Scientist: The target is a PTS EIIB type-1 domain-containing protein, or one domain of it: MLKALSRVFKMLTQVNPNLVQDVDTIINAIGGMENLVETGACATRLRLTLKDTSIVNQKALKAHGAHGVVIIDERHIQIIYGVKANTYSQEMEERRIKHI

The starting antibody Fv, numbered sequentially along each chain, is: VH: EVQLQQSGAELVKPGASVKLSCKASGYTLTIPRFYWVKQRPGQGPEWIGEISPRSGLIKFNEKFKSKATLTVDKSSSTAYIQLSSLTSEDSAVYYCSSLGQDPENGDIEEYWGQGTTLTVSS VL: DVVMTQTPKFLLVSAGDRVTITCKASQSVGLWIAWYQQKPGQSPKLLIYYNTFRATGVPDRFTGSGYGTDFTFTISAVQAEDLAVYFCQQTFNVPYTFGGGTKLEIK

Folding the sequences together gives this model.
Amino acid sequence: MLKALSRVFKMLTQVNPNLVQDVDTIINAIGGMENLVETGACATRLRLTLKDTSIVNQKALKAHGAHGVVIIDERHIQIIYGVKANTYSQEMEERRIKHI
Amino acid sequence: EVQLQQSGAELVKPGASVKLSCKASGYTLTIPRFYWVKQRPGQGPEWIGEISPRSGLIKFNEKFKSKATLTVDKSSSTAYIQLSSLTSEDSAVYYCSSLGQDPENGDIEEYWGQGTTLTVSS
Amino acid sequence: DVVMTQTPKFLLVSAGDRVTITCKASQSVGLWIAWYQQKPGQSPKLLIYYNTFRATGVPDRFTGSGYGTDFTFTISAVQAEDLAVYFCQQTFNVPYTFGGGTKLEIK
């Protein structure tokens, strides 16, 4: 059982082509990597700090599968993605670090 | 109603510089971004770049990096493009555009200036 | 740069006809395609963004479809006021390149 769970965990943590495409879409919808200051997530939401939230393409995020887009203020946005939110946050943070 | 008013036609000599303007009016809040397009007669538009006044972000077509400089004056809601070392290849209509988005439903409206004709003639 | 190859370059149709215009991208742009209308002597006007969304006030006879590299713009029943040049634009990779255009004329 522990070996099977470890194998499943390793498969789930490998870069998935769907994950890459999903994050490409999210990053473009938020105005690109240049607009991304800080990533984060809670249970069901991406919690992002951006340079400018007014350039976010909200309809693209919803068409991509976001259940909602909440603009908190000019620099803070929450995108409701459900259980995928944490995985998206992790991939986005890895890209943000490499982008610096 | 949102309007983008561009500066008037320019006739300039090769080697000179020119600064074109685009003033936005009718916005109740800040302008999220301005972008510029070059269009020669009978040809498709060519995207030059964009500037976001609130964040300072600039995205640029590398083709225009040494040719064009984008600036904005937030207090007057006016965007500028300065074109340097002009040649006949720079003769075109230059458009500014601004993107609006309804905060409630995300609907997109795009506003365009009337265009500024630049003629570079020896 | 992503090259947008737009076809056809010219169309002559009758009012009520269905018009189909295609754009092919030299690399995948996902769903990040916009379509513009430019009437003679006027600025371009955004019709479609993110492949399928109509801009505010655009009639439903204008539609977009496609994915990745192959995109189609359709006018379901052409009206006389649709006389214009139409352009696609990819909005995925900077620079955001346009297609060469399709001139639509109506008999």

Colleague: Every structure and outcome here is a model's prediction, and none has been checked by experiment.

Scientist: The first edit is H:Ser55→Tyr, in CDR-H2, where the serine rests against the target's Lys51. What happens?

Colleague: Predicted affinity falls sharply, and the model cannot place the antibody reliably. A bulky ring may not fit where the small serine sits, so the starting design remains the current lead.

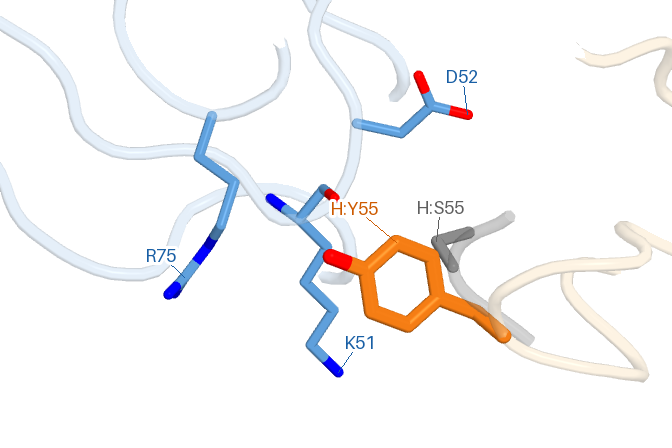
H:Ser55→Tyr is overlaid on the earlier pose near target Lys51, Asp52 and Arg75, with the old side chain gray, the new one orange and target residues blue. Only one of the repeated predictions is pictured each time, with dashes for its possible hydrogen bonds; the description keeps to bonds found in a majority of the models.

Scientist: What about H:Gly106→Ser? That CDR-H3 glycine just grazes the target's Lys59.

Colleague: It underperforms badly in silico, with no dependable binding mode. Glycine allows backbone angles that other residues resist, and the loop may need that freedom.

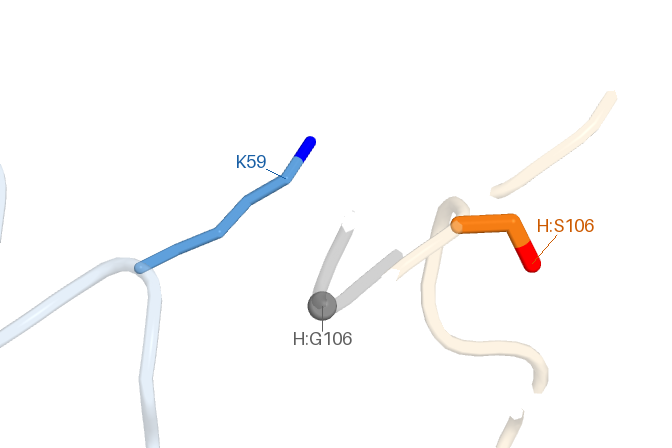
H:Gly106→Ser is overlaid on the earlier pose beside target Lys59.

Scientist: In the same loop, take H:Gln101→Asn + H:Pro103→Tyr. The glutamine hydrogen-bonds to the target's backbone at Val56 and Gln58, and the proline brushes that same Gln58.

Colleague: Predicted affinity decreases steeply, and the complex becomes uncertain. Asparagine may be too short to reach the backbone, or losing proline may loosen the loop. The pair doesn't separate those possibilities.

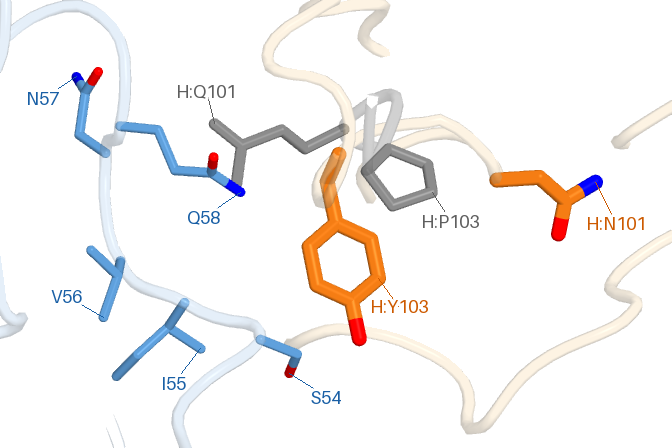
H:Gln101→Asn + H:Pro103→Tyr is overlaid on the earlier pose along target Ser54 through Gln58.

Scientist: How does H:Arg33→Tyr fare? This CDR-H1 arginine lies against the target's Ile55 and hydrogen-bonds to its backbone.

Colleague: There is a large fall in predicted affinity, and no trustworthy placement emerges. Arginine's flexible chain can lie along a hydrophobic residue while its tip donates a hydrogen bond, a geometry that a rigid ring probably cannot copy.

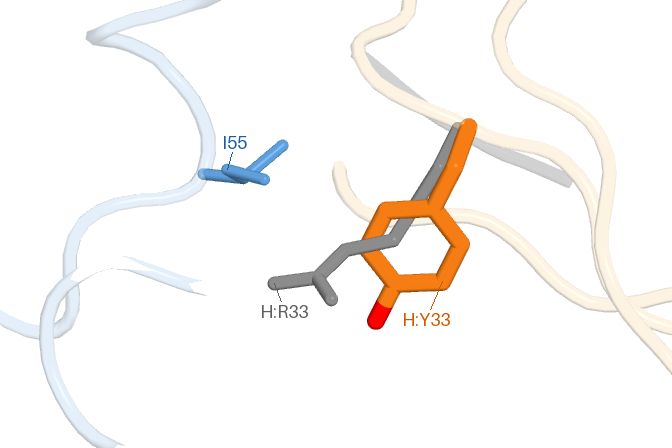
H:Arg33→Tyr is overlaid on the earlier pose next to target Ile55.

Scientist: And H:Arg54→Gln, in CDR-H2? On the target, this arginine contacts Glu74, forms a salt bridge with Asp52 and hydrogen-bonds to Ser54.

Colleague: The design underperforms by a wide margin in silico, and its docking is unresolved. Glutamine is shorter and neutral, so it likely complements this acidic patch poorly. The current lead is still the starting design.

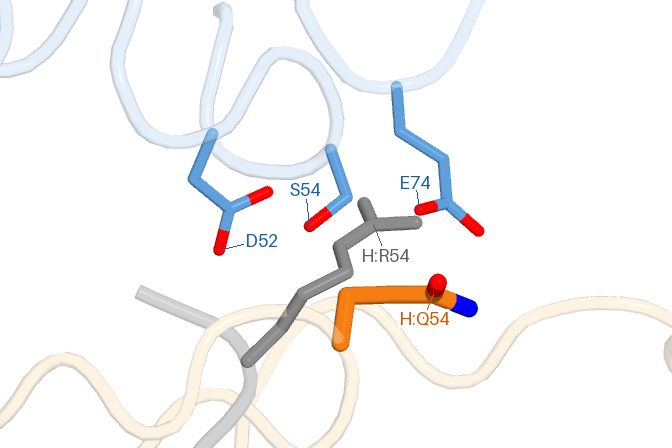
H:Arg54→Gln is shown with target Asp52, Ser54 and Glu74.

Scientist: On the light chain, consider L:Phe92→Asn. The CDR-L3 phenylalanine makes only glancing contact with the target's Asp24 and Asn28.

Colleague: Predicted affinity falls a long way, leaving no credible arrangement of the complex. Such faint contacts don't explain that. The ring might support its own loop or shelter the edge of the interface.

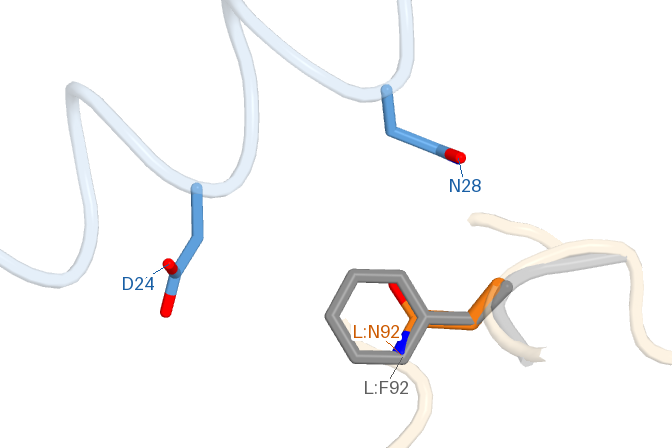
L:Phe92→Asn is overlaid on the earlier pose near target Asp24 and Asn28.

Scientist: What does H:Pro32→Ser do? The proline, in CDR-H1, skims the target's Asp52, Ser54 and Ile55.

Colleague: Predicted affinity rises sharply, and this becomes the current lead. The new serine sits against the target's Ser54, as does H:Arg54, while H:Ser52 and H:Ser55 both gain hydrogen bonds to the target's Asp52. In exchange, H:Ser55 and H:Leu57 leave the target's Lys51, and H:Leu57 also leaves Glu34. Removing the rigid proline may let the heavy-chain loops settle so that their hydroxyls meet the aspartate's carboxylate.

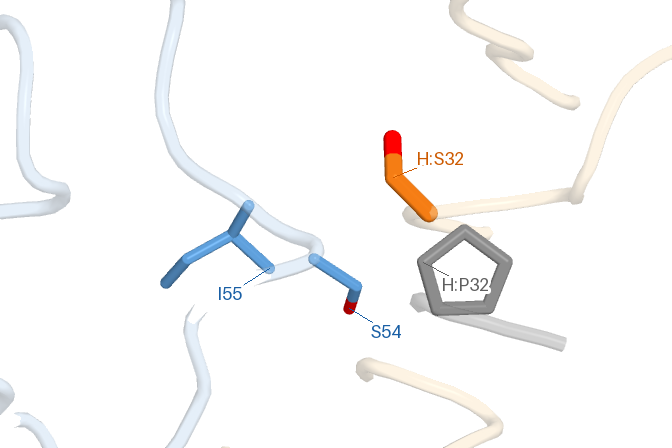
H:Pro32→Ser is shown beside target Ser54 and Ile55.

Scientist: With that serine kept, what about L:Trp32→Lys? The CDR-L1 tryptophan covers the target's Thr25, Asn28, Ala29 and Ala60.

Colleague: It substantially underperforms the current lead in silico. The lysine and the backbone of L:Phe92 each hydrogen-bond to the target's Asn28, but the ring's packing is gone, and L:Phe53 loses the target's Ala63. These small helical residues seem to suit a broad, flat cover, which added hydrogen bonds don't replace.

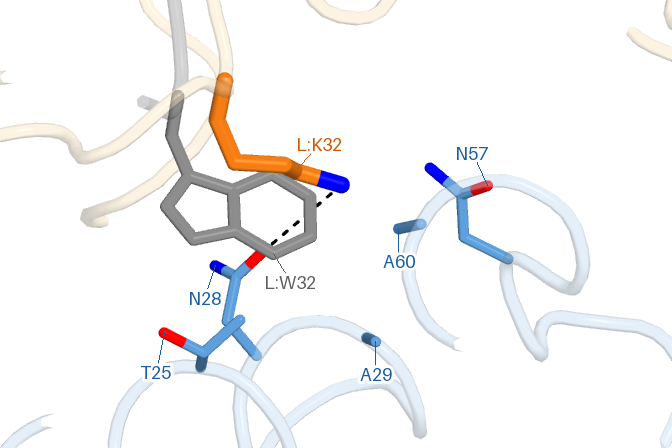
L:Trp32→Lys is shown with target Thr25, Asn28, Ala29, Asn57 and Ala60.

Scientist: Take H:Ser52→Val + H:Arg54→Lys. The serine hydrogen-bonds to the target's Asp52, and the arginine now lies against its Ser54 and Glu74.

Colleague: Predicted affinity decreases greatly, and the model finds no convincing fit. Valine has no hydroxyl to offer the aspartate, and lysine keeps the charge but lacks arginine's flat, branched tip. Either could be responsible, so we can't tell whether charge alone would suffice.

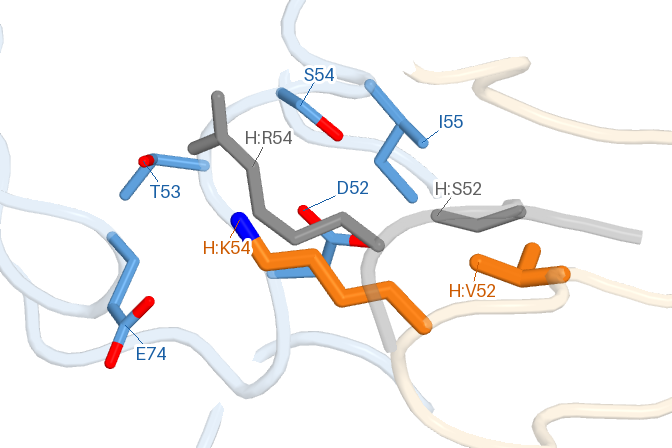
H:Ser52→Val + H:Arg54→Lys is shown with target Asp52 through Ile55 and Glu74.

Scientist: How about H:Gly106→Ser + L:Tyr50→Asn? The glycine lightly touches the target's Gln58 and Lys59, and the CDR-L2 tyrosine rests on its Ala60 and Ala63.

Colleague: The pair underperforms heavily in silico, with the antibody's position left in doubt. Asparagine would cover the alanines less well, but the glycine edit was already damaging alone in the starting design, so the tyrosine's share is unknown.

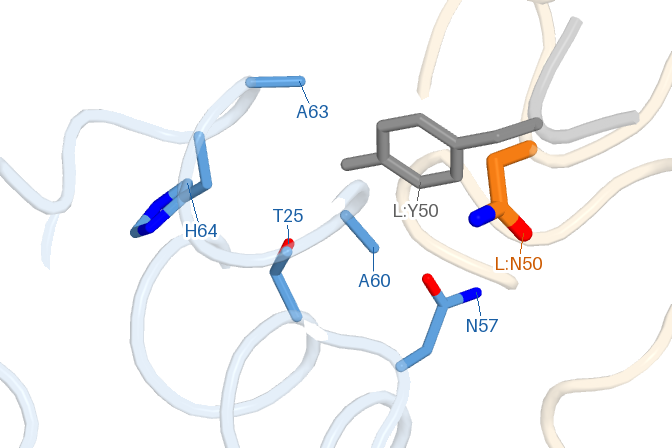
The L:Tyr50→Asn edit is shown with target Thr25, Asn57, Ala60, Ala63 and His64.

Scientist: What comes of L:Thr91→Gln, in CDR-L3? The threonine's backbone hydrogen-bonds to the target's Asn28.

Colleague: Predicted affinity increases, and the glutamine joins H:Ser32 in the current lead. The same backbone bond persists, which makes sense because it needs no particular side chain. No new contact accounts for the gain, though better support within the antibody is conceivable.

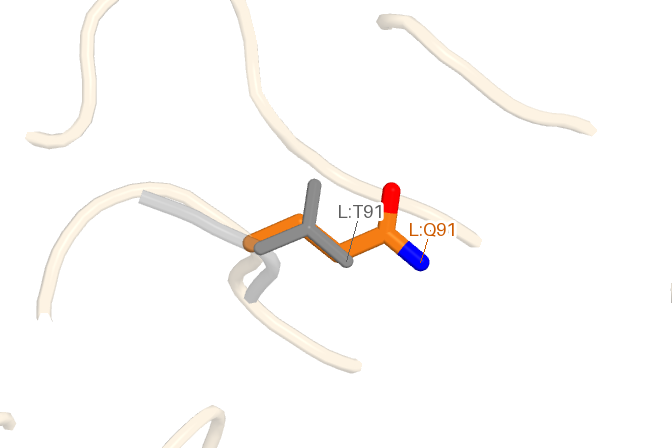
L:Thr91→Gln is shown, with no target residue close enough to be drawn.

Scientist: Back in CDR-H3, what about H:Asn105→Thr? The asparagine only brushes the target's Lys59.

Colleague: Predicted affinity falls, so the asparagine stays. Threonine grazes the target's Lys59 and Lys62, which says little about the cause. Its branching close to the backbone may suit this loop's shape less well.

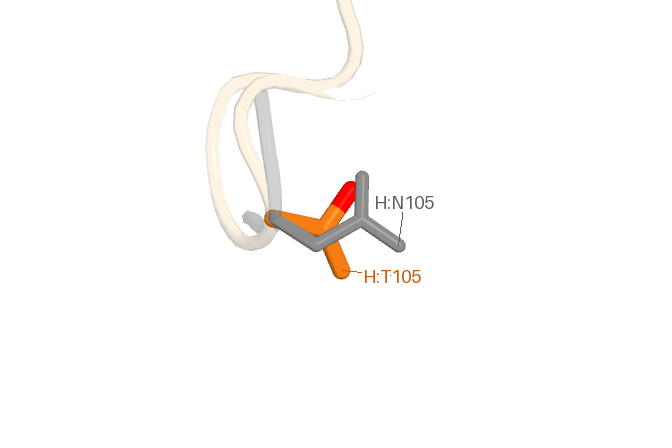
H:Asn105→Thr is shown, with no target residue near enough to appear.

Scientist: And H:Ile31→Lys? That CDR-H1 isoleucine has no lasting contact with the target.

Colleague: This design underperforms the current lead in silico. The lysine makes no lasting contact either, yet H:Ser52 and H:Ser55 lose their bonds to the target's Asp52, and H:Arg54 comes off its Ser54. H:Ser55 returns to the target's Lys51 and H:Leu57 to Glu34. That undoes much of the rearrangement seen with H:Ser32, suggesting that the isoleucine helps position the loops.

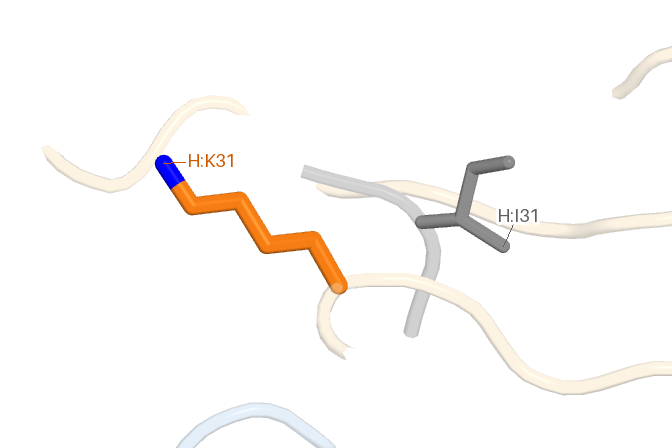
H:Ile31→Lys is shown, with no target residue within drawing range.

Scientist: Consider L:Gly30→Leu + L:Phe53→Leu. The CDR-L1 glycine makes no consistent target contact, while the CDR-L2 phenylalanine lies on the target's Lys59 and Ala63.

Colleague: Together they outperform the current lead in silico, and both are carried forward. L:Leu30 reaches the target's Gln21, and L:Leu53 keeps the phenylalanine's partners. L:Tyr50 extends to the target's Thr25. In the framework, L:Tyr49 now rests on the target's Lys59 and L:Tyr67 hydrogen-bonds to Gln21. The broader light-chain footprint plausibly explains the gain, but neither edit can take the credit alone.

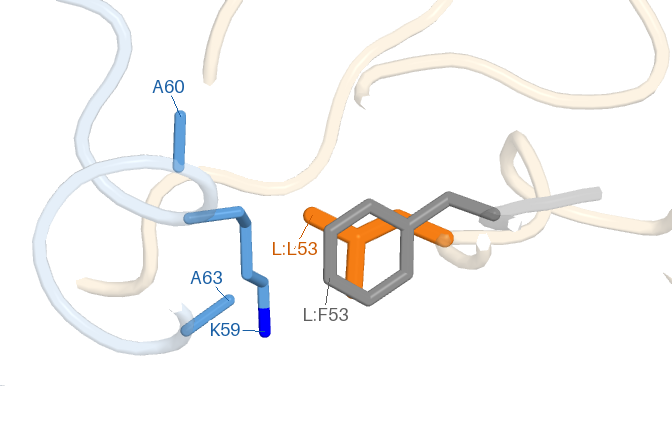
The L:Phe53→Leu edit is shown with target Lys59, Ala60 and Ala63.

Scientist: What happens with H:Pro103→Asn + L:Tyr50→Lys? The proline's backbone now hydrogen-bonds to the target's Gln58, and the tyrosine spans its Thr25, Ala60 and Ala63.

Colleague: A steep decrease in predicted affinity follows, and no reliable complex forms in the model. Asparagine may relax CDR-H3, while lysine trades a ring for a positive charge near the target's own lysines. Neither position has been edited alone, so the cause stays open.

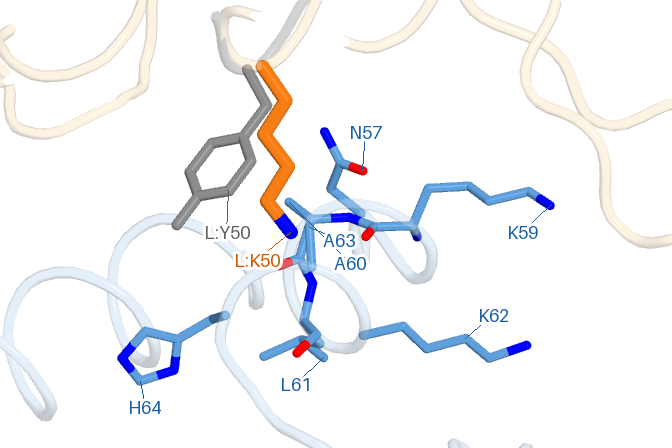
The L:Tyr50→Lys edit is overlaid on the earlier pose near target Asn57 and Lys59 through His64.

Scientist: And H:Arg33→Tyr + L:Tyr49→Phe? The arginine still bonds to the target's Ile55 backbone, and the framework tyrosine leans on its Lys59.

Colleague: Predicted affinity falls markedly. The antibody shifts on the target, and H:Tyr33 holds no stable contact, whereas L:Phe49 keeps its place on the target's Lys59. Losing the arginine is the likelier cause, since that edit was also damaging alone in the starting design.

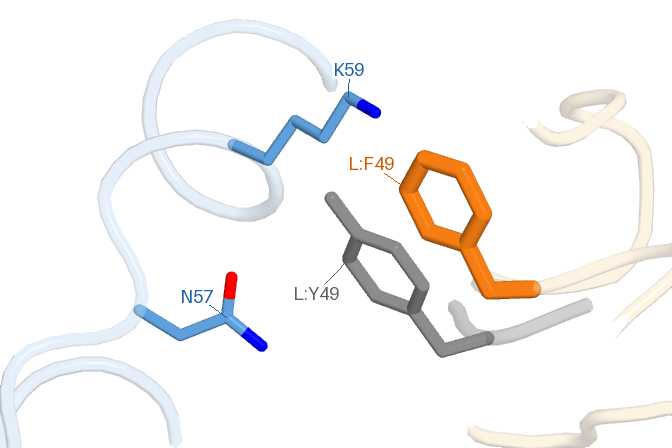
The L:Tyr49→Phe edit is shown with target Asn57 and Lys59.

Scientist: Which design is best overall?

Colleague: The one carrying H:Pro32→Ser + L:Gly30→Leu + L:Phe53→Leu + L:Thr91→Gln. It far outperforms the starting design in silico, and the model is confident of its interface. Its sequence is: VH: EVQLQQSGAELVKPGASVKLSCKASGYTLTISRFYWVKQRPGQGPEWIGEISPRSGLIKFNEKFKSKATLTVDKSSSTAYIQLSSLTSEDSAVYYCSSLGQDPENGDIEEYWGQGTTLTVSS VL: DVVMTQTPKFLLVSAGDRVTITCKASQSVLLWIAWYQQKPGQSPKLLIYYNTLRATGVPDRFTGSGYGTDFTFTISAVQAEDLAVYFCQQQFNVPYTFGGGTKLEIK

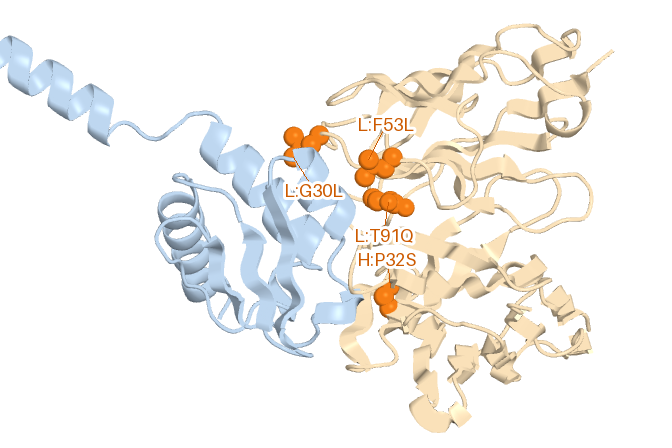
The whole final complex is shown with the target pale blue, the binder pale orange and side chains that differ from the start as orange spheres.

Scientist: So what does this target want from a binder?

Colleague: The predictions favor polar heavy-chain contacts alongside broad light-chain packing. Around the target's Asp52, Ser54 and Glu74, they favor small hydroxyls at H:Ser52 and H:Ser55 and the long, charged H:Arg54, with serine rather than proline at nearby H:32. The target's exposed backbone takes hydrogen bonds from long side chains, with H:Arg33 reaching Ile55, H:Gln101 reaching Val56 and Gln58, and H:Lys59 reaching Gly31. H:Asp107 supplies an opposite charge for the target's Lys59.

On the target's helices, the predictions favor aromatic cover from L:Trp32, L:Tyr50 and L:Phe92, chiefly over Thr25, Asn28, Ala60 and Ala63. Leucines at L:30 and L:53 are favored as a pair, and glutamine at L:91, whose backbone bonds to the target's Asn28.

They disfavor tyrosine at H:33 or H:55, a neutral glutamine at H:54, and trading L:Trp32 or L:Phe92 for the polar residues tried. They also favor keeping H:Ile31, H:Asn105 and H:Gly106, which contact the target little or not at all but may hold the binding loops in shape.